# Editing an antibody Fv against glutathione S-transferase 3

The binder covers a polar patch of helix ends and loops on metazoan mitochondrial glutathione S-transferase 3, where a lysine-rich stretch lies beside an aspartate-bearing loop. No experimental affinity data support what follows: structures and outcomes alike are predictions.

Target sequence: MPVLSKCITVPDGYGYVVLAGIGHVFLNTWLAMKVVNARKKYKIEYPTMYSADNQDFNCIQRAHQNTLENYPTYLFLLLVGGLQYPKIVAGTGAFYIVCRIIYAKGYYTGEPKNRIYGAATSHIAEIVLLGSVVSWAFHELQWVSE

Starting design: VH: EVQLQQSGPELVKPGASVKMSCKASGYTFTDYAIHWVKQKPGQGLEWIGYIAPQNGETKYNEKFKGKATLTSDKSSSTAYMELSSLTSEDSAVYYCARNPSLDYWGQGTLVTVSA VL: DIVMTQSPATLSVTPGDRVSLSCRASQSIDDSLHWYRQKSHESPRLLIKYGEDLASGIPSRFSGSGSGSDFTLSINSVEPEDVGVYYCQNSDDDSRTFGSGTKLEIK

Here is the predicted structure of the unmutated complex.
């Protein structure tokens, strides 16, 4: 028996979702460059991830690594959630990036607790993105009506 | 507020040992190395070494290897320095300080070695 | 060991003067240089870290410059509370040596 197939069509405004994703590419680059510069300044050689005695470096490294750890989740939520609510997801995705910048700048003070505001606000953005993905899945499965 | 509170002054005899403490508060103790610095009366500063409480890693100035022993206790957020085989050259104020840039200092512990 | 040479040994100034304190390393230490002030009967206090970075809570009249082997601490308008001994410290190697200090006095 032939397998039934569907086409996924991108909604109007999906380009804004893609632009939000491009924004995160620049965020990743900026965070990586901060680590490169910190390695030069603090004399932290590759492949050392965290210094035993230099917390200023560790904060910069942690800001980069934490954002990278969350990046696959963000991409999944952004690209799939955007199929359901492209403009809301693009806006929320951009807001998330701003929250990650605040998170990173908090870490760059050398005091880890200063990251908390950016972390908390980014989680709020993630919840909105997750809701959009769940909504798309329920509509695709026909568990809910239009 | 970050604070490093050191133990009180010590009067000890030559050949003995002394162990002093540095209690940290206002931050996560395991996130920062504790460095130790010696200052003889009316003189400059000498770096002794550090301990990283996260993993117990130590590093010493070559001049103080065999003289100073650095330890820490995560549960009490306290770093310790023991000085052995004391001589009059060890009479000084000893400071603890945080981070490689020594951004916060304790008040100092005066050690007087007297016969 | 990296030798840290500070000059002058003593500096007598009038409040409001602009002053510069010199610190020279016996070899390049890149930016691994820190400045401290020790007031009479007090612990040292960090002023400048990594050559030019102003420490938290330090007035903006303090500034640091230099890289490699020659470093300068500047105070653009000396205040009476700035009296004390100023030390530089290398953190580029395991000796982590301090300079001999510059005593700042008010005339």
């Amino acid at each position: 028996m032939p397998v039934l197939s569907k086409c996924i069509t991108v909604p109007d405004g999906y380009g804004y979702v893609v632009l939000a994703g491009i924004g995160h590419v620049f965020l990743n680059t900026w965070l990586a460059m901060k680590v490169v510069n910190a390695r030069k300044k603090y004399k932290i050689e590759y492949p050392t991830m965290y210094s035993a005695d230099n917390q200023d470096f560790n904060c910069i490294q942690r800001a980069h690594q934490n954002t990278l750890e969350n990046y696959p989740t963000y991409l999944f939520l952004l690209l799939v959630g955007g199929l359901q609510y492209p403009k809301i997801v693009a806006g929320t995705g951009a807001f998330y990036i701003v929250c990650r910048i605040i998170y990173a700048k908090g870490y760059y003070t050398g005091e880890p607790k200063n990251r908390i505001y950016g972390a908390a606000t980014s989680h709020i953005a993630e919840i909105v993105l997750l809701g959009s993905v769940v909504s798309w899945a329920f509509h695709e499965l026909q568990w809910v009506s239009e | 507020e970050v604070q490093l509170q050191q133990s009180g002054p010590e009067l000890v005899k030559p050949g003995a040992s002394v162990k002093m403490s540095c209690k940290a508060s206002g931050y996560t103790f395991t996130d920062y190395a504790i460095h130790w610095v010696k200052q003889k009366p009316g003189q400059g500063l000498e770096w002794i070494g550090y301990i990283a409480p996260q993993n117990g890693e130590t590093k010493y100035n070559e001049k103080f290897k065999g003289k100073a022993t650095l330890t820490s206790d995560k549960s009490s957020s306290t770093a310790y320095m023991e000085l052995s085989s004391l001589t009059s050259e060890d009479s000084a104020v000893y400071y603890c300080a945080r981070n490689p840039s020594l951004d916060y200092w304790g008040q100092g512990t005066l050690v007087t070695v007297s016969a | 060991d990296i030798v840290m040479t500070q000059s002058p040994a003593t500096l007598s100034v009038t409040p409001g003067d602009r002053v510069s304190l010199s610190c020279r390393a016996s070899q390049s230490i890149d930016d691994s240089l820190h400045w401290y002030r020790q007031k009479s009967h007090e612990s040292p206090r960090l002023l400048i870290k990594y050559g030019e970075d102003l420490a938290s809570g330090i007035p903006s009249r303090f500034s640091g410059s230099g890289s490699g082997s020659d470093f300068t601490l500047s105070i653009n308008s000396v205040e009476p509370e700035d009296v004390g001994v100023y030390y530089c410290q290398n953190s580029d190697d395991d000796s982590r040596t301090f300079g001999s200090g510059t005593k700042l006095e008010i005339k």

H: and L: mark the binder's heavy and light chains, and unprefixed residues belong to the target. Numbering is sequential along each chain. Initially, the heavy chain lies against Ala52 through Gln55, while the light chain meets Lys41 through Lys43 and also reaches Asp53, Asn54 and Asp56. Each step is compared with the working design, the best so far.

## Step 1

H:p.Asp31Gln + L:p.Tyr50Ser + L:p.Asp92His is predicted to destabilize the complex greatly. In the working design, L:Tyr50 rests against Lys41 and Tyr42, L:Asp92 forms a salt bridge with Lys43, and H:Asp31 only grazes the target. The variant cannot be placed reliably, but losing both a ring and a charge pair could explain the drop.

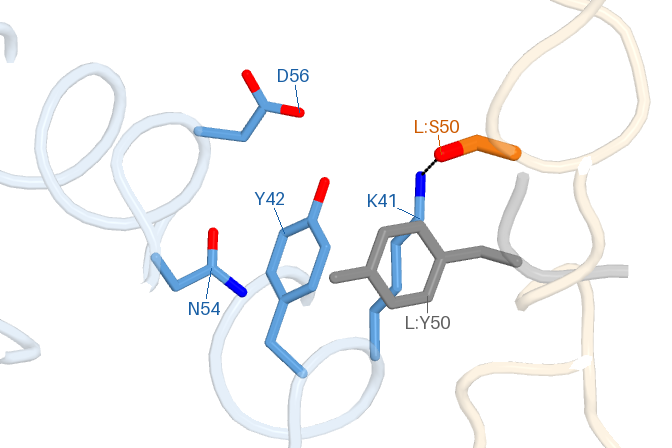
L:p.Tyr50Ser near Lys41, Tyr42, Asn54 and Asp56, with the old side chain gray, the new one orange and target residues blue. These views use one predicted model apiece and draw its polar contacts as dashes; only those that persist from model to model count as bonds in the text.

## Step 2

With H:p.Tyr50Phe + L:p.Asp53Arg, computed binding goes down. H:Tyr50 in CDR-H2 lies against Asp53, and phenylalanine keeps its ring. In CDR-L2, L:Asp53 pairs with Lys41, which arginine would tend to repel. That is a plausible cause, though the new pose is uncertain.

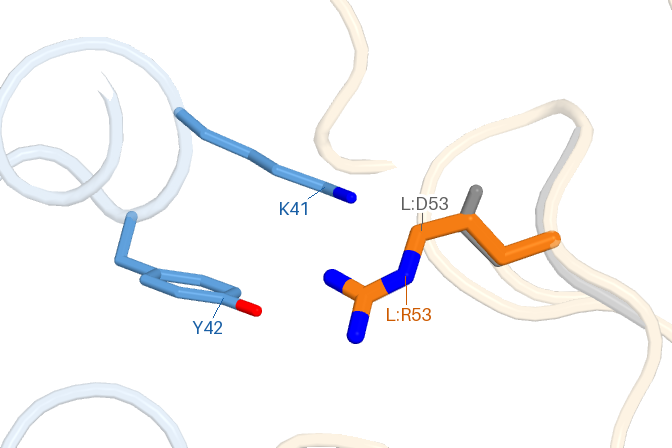
L:p.Asp53Arg near Lys41 and Tyr42, overlaid on the earlier pose.

## Step 3

H:p.Gly26Lys + H:p.Asp31Leu is expected to hurt. Both sit in CDR-H1, where H:Gly26 has no lasting target contact and H:Asp31 just brushes Gln55 and Pro112. No dependable pose emerges, and these marginal contacts do not explain the result.

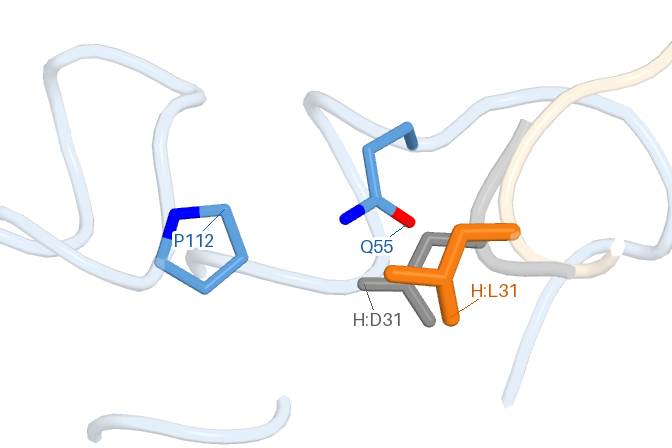
H:p.Asp31Leu near Gln55 and Pro112.

## Step 4

The edits H:p.Tyr50Asn + H:p.Glu57Ile + L:p.Asp53Glu make the modelled interaction weaker. Asparagine removes the ring lying against Asp53, while H:Glu57 hardly reaches Ala52. Glutamate keeps the charge facing Lys41 but extends it farther. Lost packing or altered reach may matter; the pose is too uncertain to tell.

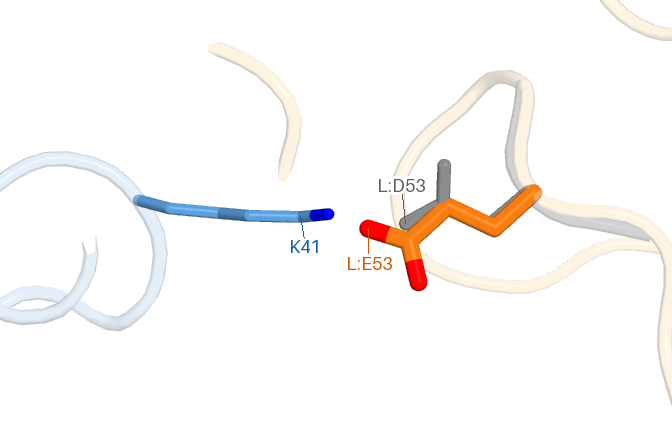
L:p.Asp53Glu near Lys41, superimposed on the earlier pose.

## Step 5

H:p.Ala52Thr + L:p.Ser32Asn + L:p.Asp92Lys is predicted to be strongly deleterious. H:Ala52 sits against the target's own Ala52, and L:Ser32 skims Lys43. New contacts cannot be assigned, but the charge reversal in CDR-L3 is the likeliest problem, replacing the acidic partner of Lys43 with another lysine.

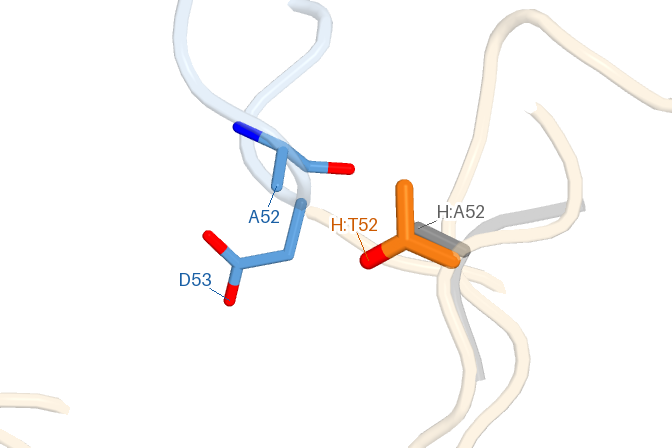
H:p.Ala52Thr near Ala52 and Asp53, overlaid on the earlier pose.

## Step 6

Computed binding falls with H:p.Tyr27Pro + H:p.Tyr32Asn + L:p.Asp53Asn. H:Tyr27 makes no persistent target contact, though proline could reshape CDR-H1. The asparagines remove the ring against Gln55 and the charge paired with Lys41. Any of these could contribute, and the variant's placement remains unresolved.

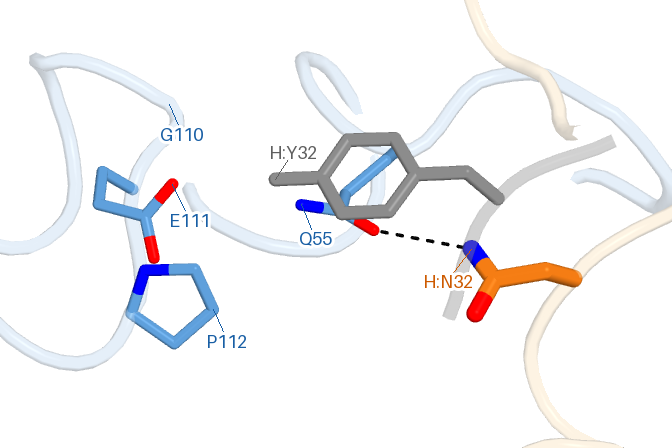
H:p.Tyr32Asn near Gln55, Gly110, Glu111 and Pro112.

## Step 7

H:p.Gly26Lys + H:p.Ala52Leu + H:p.Arg98Gly is predicted to destabilize the complex. Leucine may crowd the spot where H:Ala52 meets Ala52, and glycine removes a positive charge at the base of CDR-H3 that lightly touches Glu111. Without a trustworthy pose, both explanations are tentative.

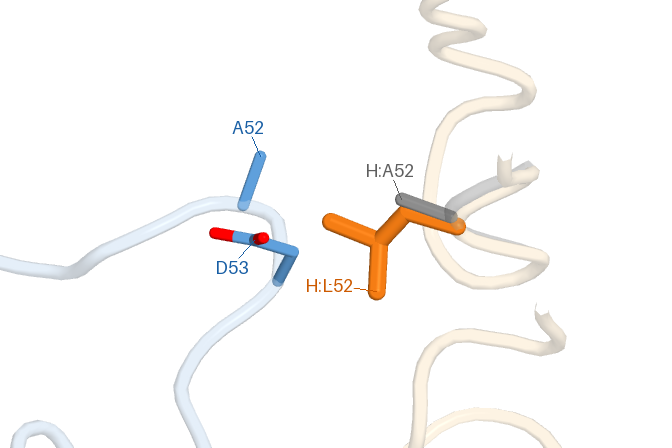
H:p.Ala52Leu near Ala52 and Asp53, superimposed on the earlier pose.

## Step 8

The combination H:p.Asp31Tyr + H:p.Tyr32Leu + L:p.Asp92Pro is expected to hurt. It moves the aromatic ring from the position touching Gln55 to a peripheral neighbour. Proline cannot form a salt bridge with Lys43 and may also constrain CDR-L3. The model settles on no clear arrangement.

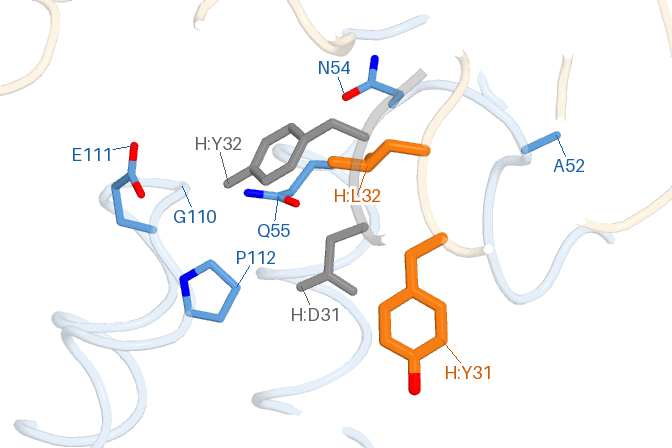
H:p.Tyr32Leu and H:p.Asp31Tyr near Ala52, Asn54, Gln55, Gly110, Glu111 and Pro112.

## Step 9

After H:p.Gly26Ser + L:p.Tyr50Phe + L:p.Asp92Arg, the modelled interaction gets much weaker. Phenylalanine keeps the ring of L:Tyr50 but lacks its hydroxyl, a hydrogen-bond partner for Asn54. Arginine puts positive charge where L:Asp92 meets Lys43. The pose is unreliable, but the resemblance to step 5 points toward charge reversal.

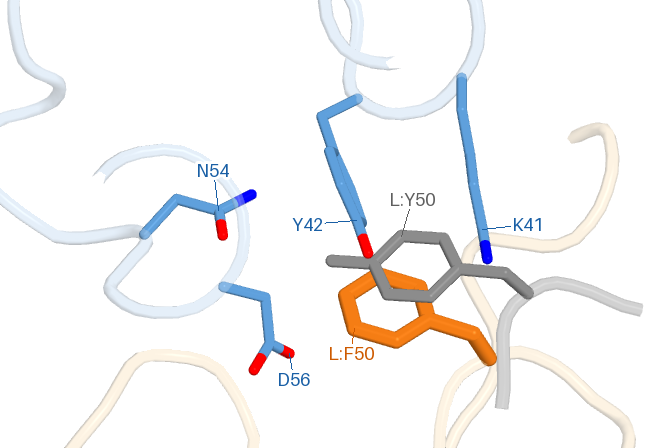
L:p.Tyr50Phe near Lys41, Tyr42, Asn54 and Asp56.

## Step 10

H:p.His35Lys + L:p.Ile29Tyr + L:p.Lys49Met is predicted to be deleterious. H:His35 and L:Ile29 only graze Asp53 and Lys43, respectively. The framework residue L:Lys49 forms a salt bridge with Asp56 that uncharged methionine cannot make. This is the most evident loss, although the new geometry is unknown.

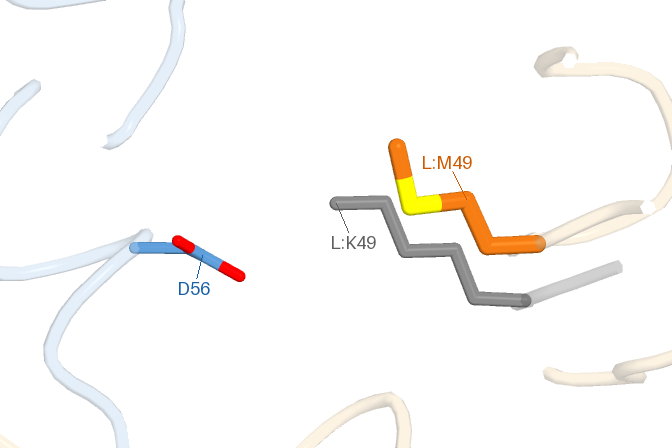
L:p.Lys49Met near Asp56.

## Step 11

For H:p.Tyr50Phe + L:p.Asp53Asn, computed binding goes down. The ring that meets Asp53 is retained, while the partner of Lys41 keeps its size and loses its charge. No convincing pose results, but alongside steps 2 and 6, this suggests that L:Asp53's charge matters.

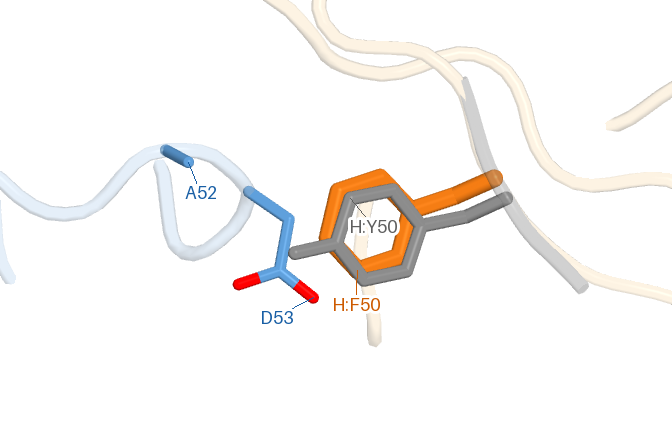
H:p.Tyr50Phe near Ala52 and Asp53.

## Step 12

H:p.Arg98Ser + L:p.Asp30Arg + L:p.Arg96Ile is expected to hurt badly. L:Asp30 pairs with Lys43 and L:Arg96 with Asp53, so the edits reverse one charge and erase the other, besides removing the arginine near Glu111. Poor charge matching across the patch probably contributes, though the variant's position is undetermined.

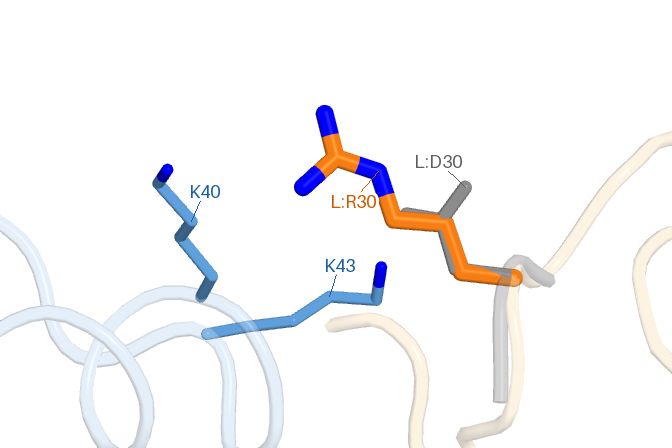
L:p.Asp30Arg near Lys40 and Lys43.

## Step 13

The modelled interaction gets weaker with H:p.Ala52Gln + L:p.Asp30Gln + L:p.Arg96Lys. The glutamines add bulk against Ala52 and remove a charge beside Lys43. Lysine stays positive for Asp53 but lacks arginine's broad hydrogen-bonding group. These gentler charge edits may explain a smaller loss than in step 12, with the pose again in doubt.

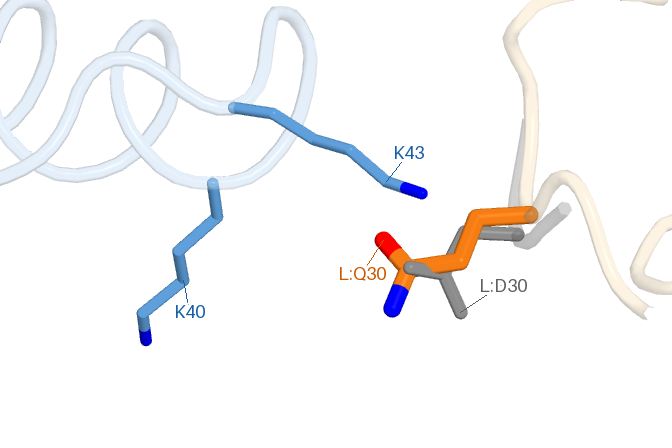
L:p.Asp30Gln near Lys40 and Lys43.

## Step 14

H:p.Pro100Gln + L:p.Asp30Glu + L:p.Ser32Asn is predicted to stabilize the complex and becomes the working design. In CDR-H3, H:Gln100 keeps proline's packing against Asp53 and Asn54, adding a backbone-to-backbone hydrogen bond with Asp53 and a hydrogen bond to Asn54. Unlike proline, glutamine has a backbone NH to donate, which plausibly helps, though no variant isolates it.

L:Glu30 stays against Lys43 without the salt bridge, and L:Asn32 only brushes Lys41 through Lys43. Elsewhere, H:Asp31 gains a backbone hydrogen bond to Gln55, H:His35 settles against Asp53, and H:Tyr50 reaches Ala52.

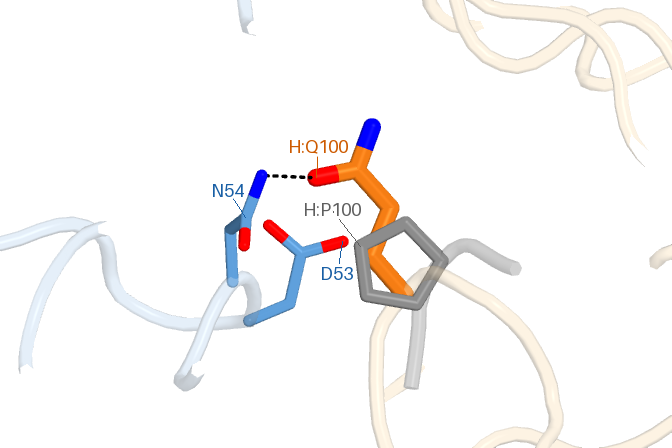
H:p.Pro100Gln near Asp53 and Asn54.

## Step 15

With H:p.Tyr32Thr + H:p.Tyr50Phe + L:p.Tyr50Phe, computed binding goes up, and all are carried forward. H:Thr32 hydrogen-bonds to the Asp53 backbone, giving up tyrosine's packing on Gln55 and its bonds to Glu111 and the Gly110 backbone. H:Phe50 still covers Ala52 and Asp53. L:Phe50 keeps Tyr42 but loses contact with Lys41 and hydrogen bonds to Asn54 and Asp56.

H:His35 gains a hydrogen bond to Asp53, while those from H:Asp31 to Gln55 and H:Asn99 to Asp56 disappear, as does H:Glu57's contact with Ala52. Given these losses, the contacts do not readily explain the gain. Both phenylalanines appeared in unfavorable steps, so their companion edits may have been responsible there.

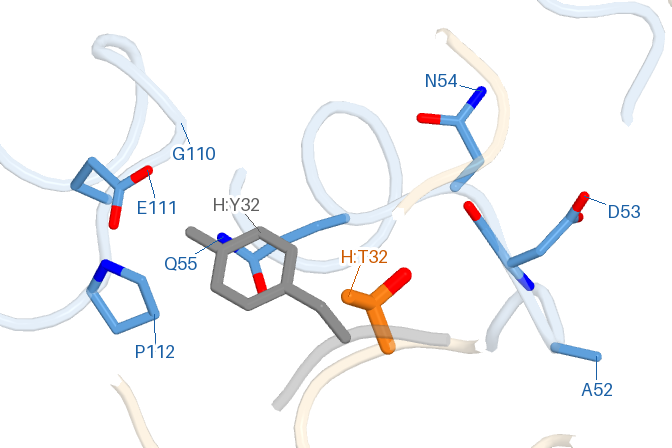
H:p.Tyr32Thr near Ala52 through Gln55 and Gly110 through Pro112.

## Step 16

H:p.Thr32Tyr + L:p.Asp31Gly is predicted to be beneficial, and both edits are kept. The restored tyrosine trades the Asp53 backbone bond for its former contacts with Gln55, Gly110 and Glu111. In CDR-L1, where L:Asp31 only grazed Lys41, glycine forms a backbone-to-backbone hydrogen bond with it, perhaps because it lets the loop approach more closely.

L:Asn32 now hydrogen-bonds to the Tyr42 backbone, and H:Asp31 and H:Asn99 recover their bonds to Gln55 and Asp56. Either edit could account for the gain.

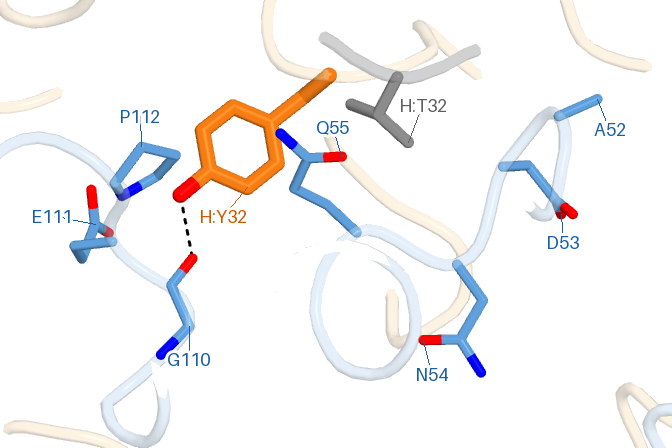
H:p.Thr32Tyr near Ala52 through Gln55 and Gly110 through Pro112.

## The resulting design

Step 16 gives the best design overall, with a confidently modelled interface and far stronger predicted binding than the start. It carries H:p.Tyr50Phe + H:p.Pro100Gln + L:p.Asp30Glu + L:p.Asp31Gly + L:p.Ser32Asn + L:p.Tyr50Phe.

Final sequence: VH: EVQLQQSGPELVKPGASVKMSCKASGYTFTDYAIHWVKQKPGQGLEWIGFIAPQNGETKYNEKFKGKATLTSDKSSSTAYMELSSLTSEDSAVYYCARNQSLDYWGQGTLVTVSA VL: DIVMTQSPATLSVTPGDRVSLSCRASQSIEGNLHWYRQKSHESPRLLIKFGEDLASGIPSRFSGSGSGSDFTLSINSVEPEDVGVYYCQNSDDDSRTFGSGTKLEIK

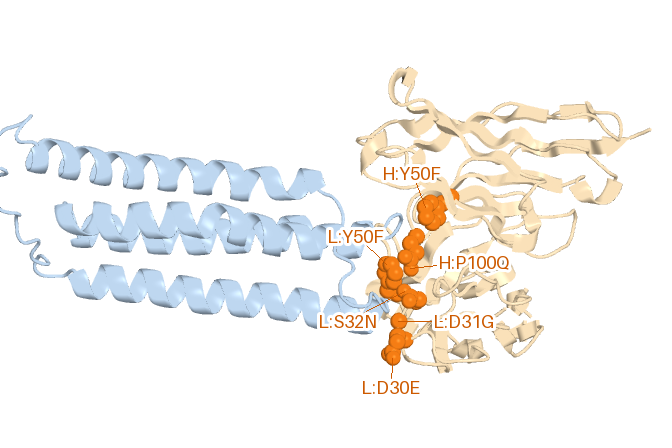
The whole final complex, with the target pale blue, the binder pale orange and side chains that differ from the start as orange spheres.

## What this target wants

The predictions favor matched charges: acidic L:Glu52 and L:Asp53 for Lys41, L:Asp92 and nearby L:Glu30 for Lys43, and basic L:Arg96, L:Lys49 and H:Arg98 for Asp53, Asp56 and Glu111, respectively. The match is imperfect, since H:Asp103 also lies near Glu111.

They also favor hydrogen bonds to the target's backbone, from H:Gln100 to Asp53, H:Asn99 to Gln55, flexible L:Gly31 to Lys41 and L:Asn32 to Tyr42. Polar H:His35 engages Asp53 as well. Rings supply packing: H:Phe50 against Ala52 and Asp53, L:Phe50 against Tyr42, and H:Tyr32 against Gln55, with its hydroxyl able to reach the Gly110–Glu111 loop.

Above all, the predictions argue against positive charge facing Lys43. More tentatively, they disfavor replacing L:Asp53, removing the basic partners of the target's acids, or enlarging H:Ala52. Because every step combines edits, these preferences remain inferences.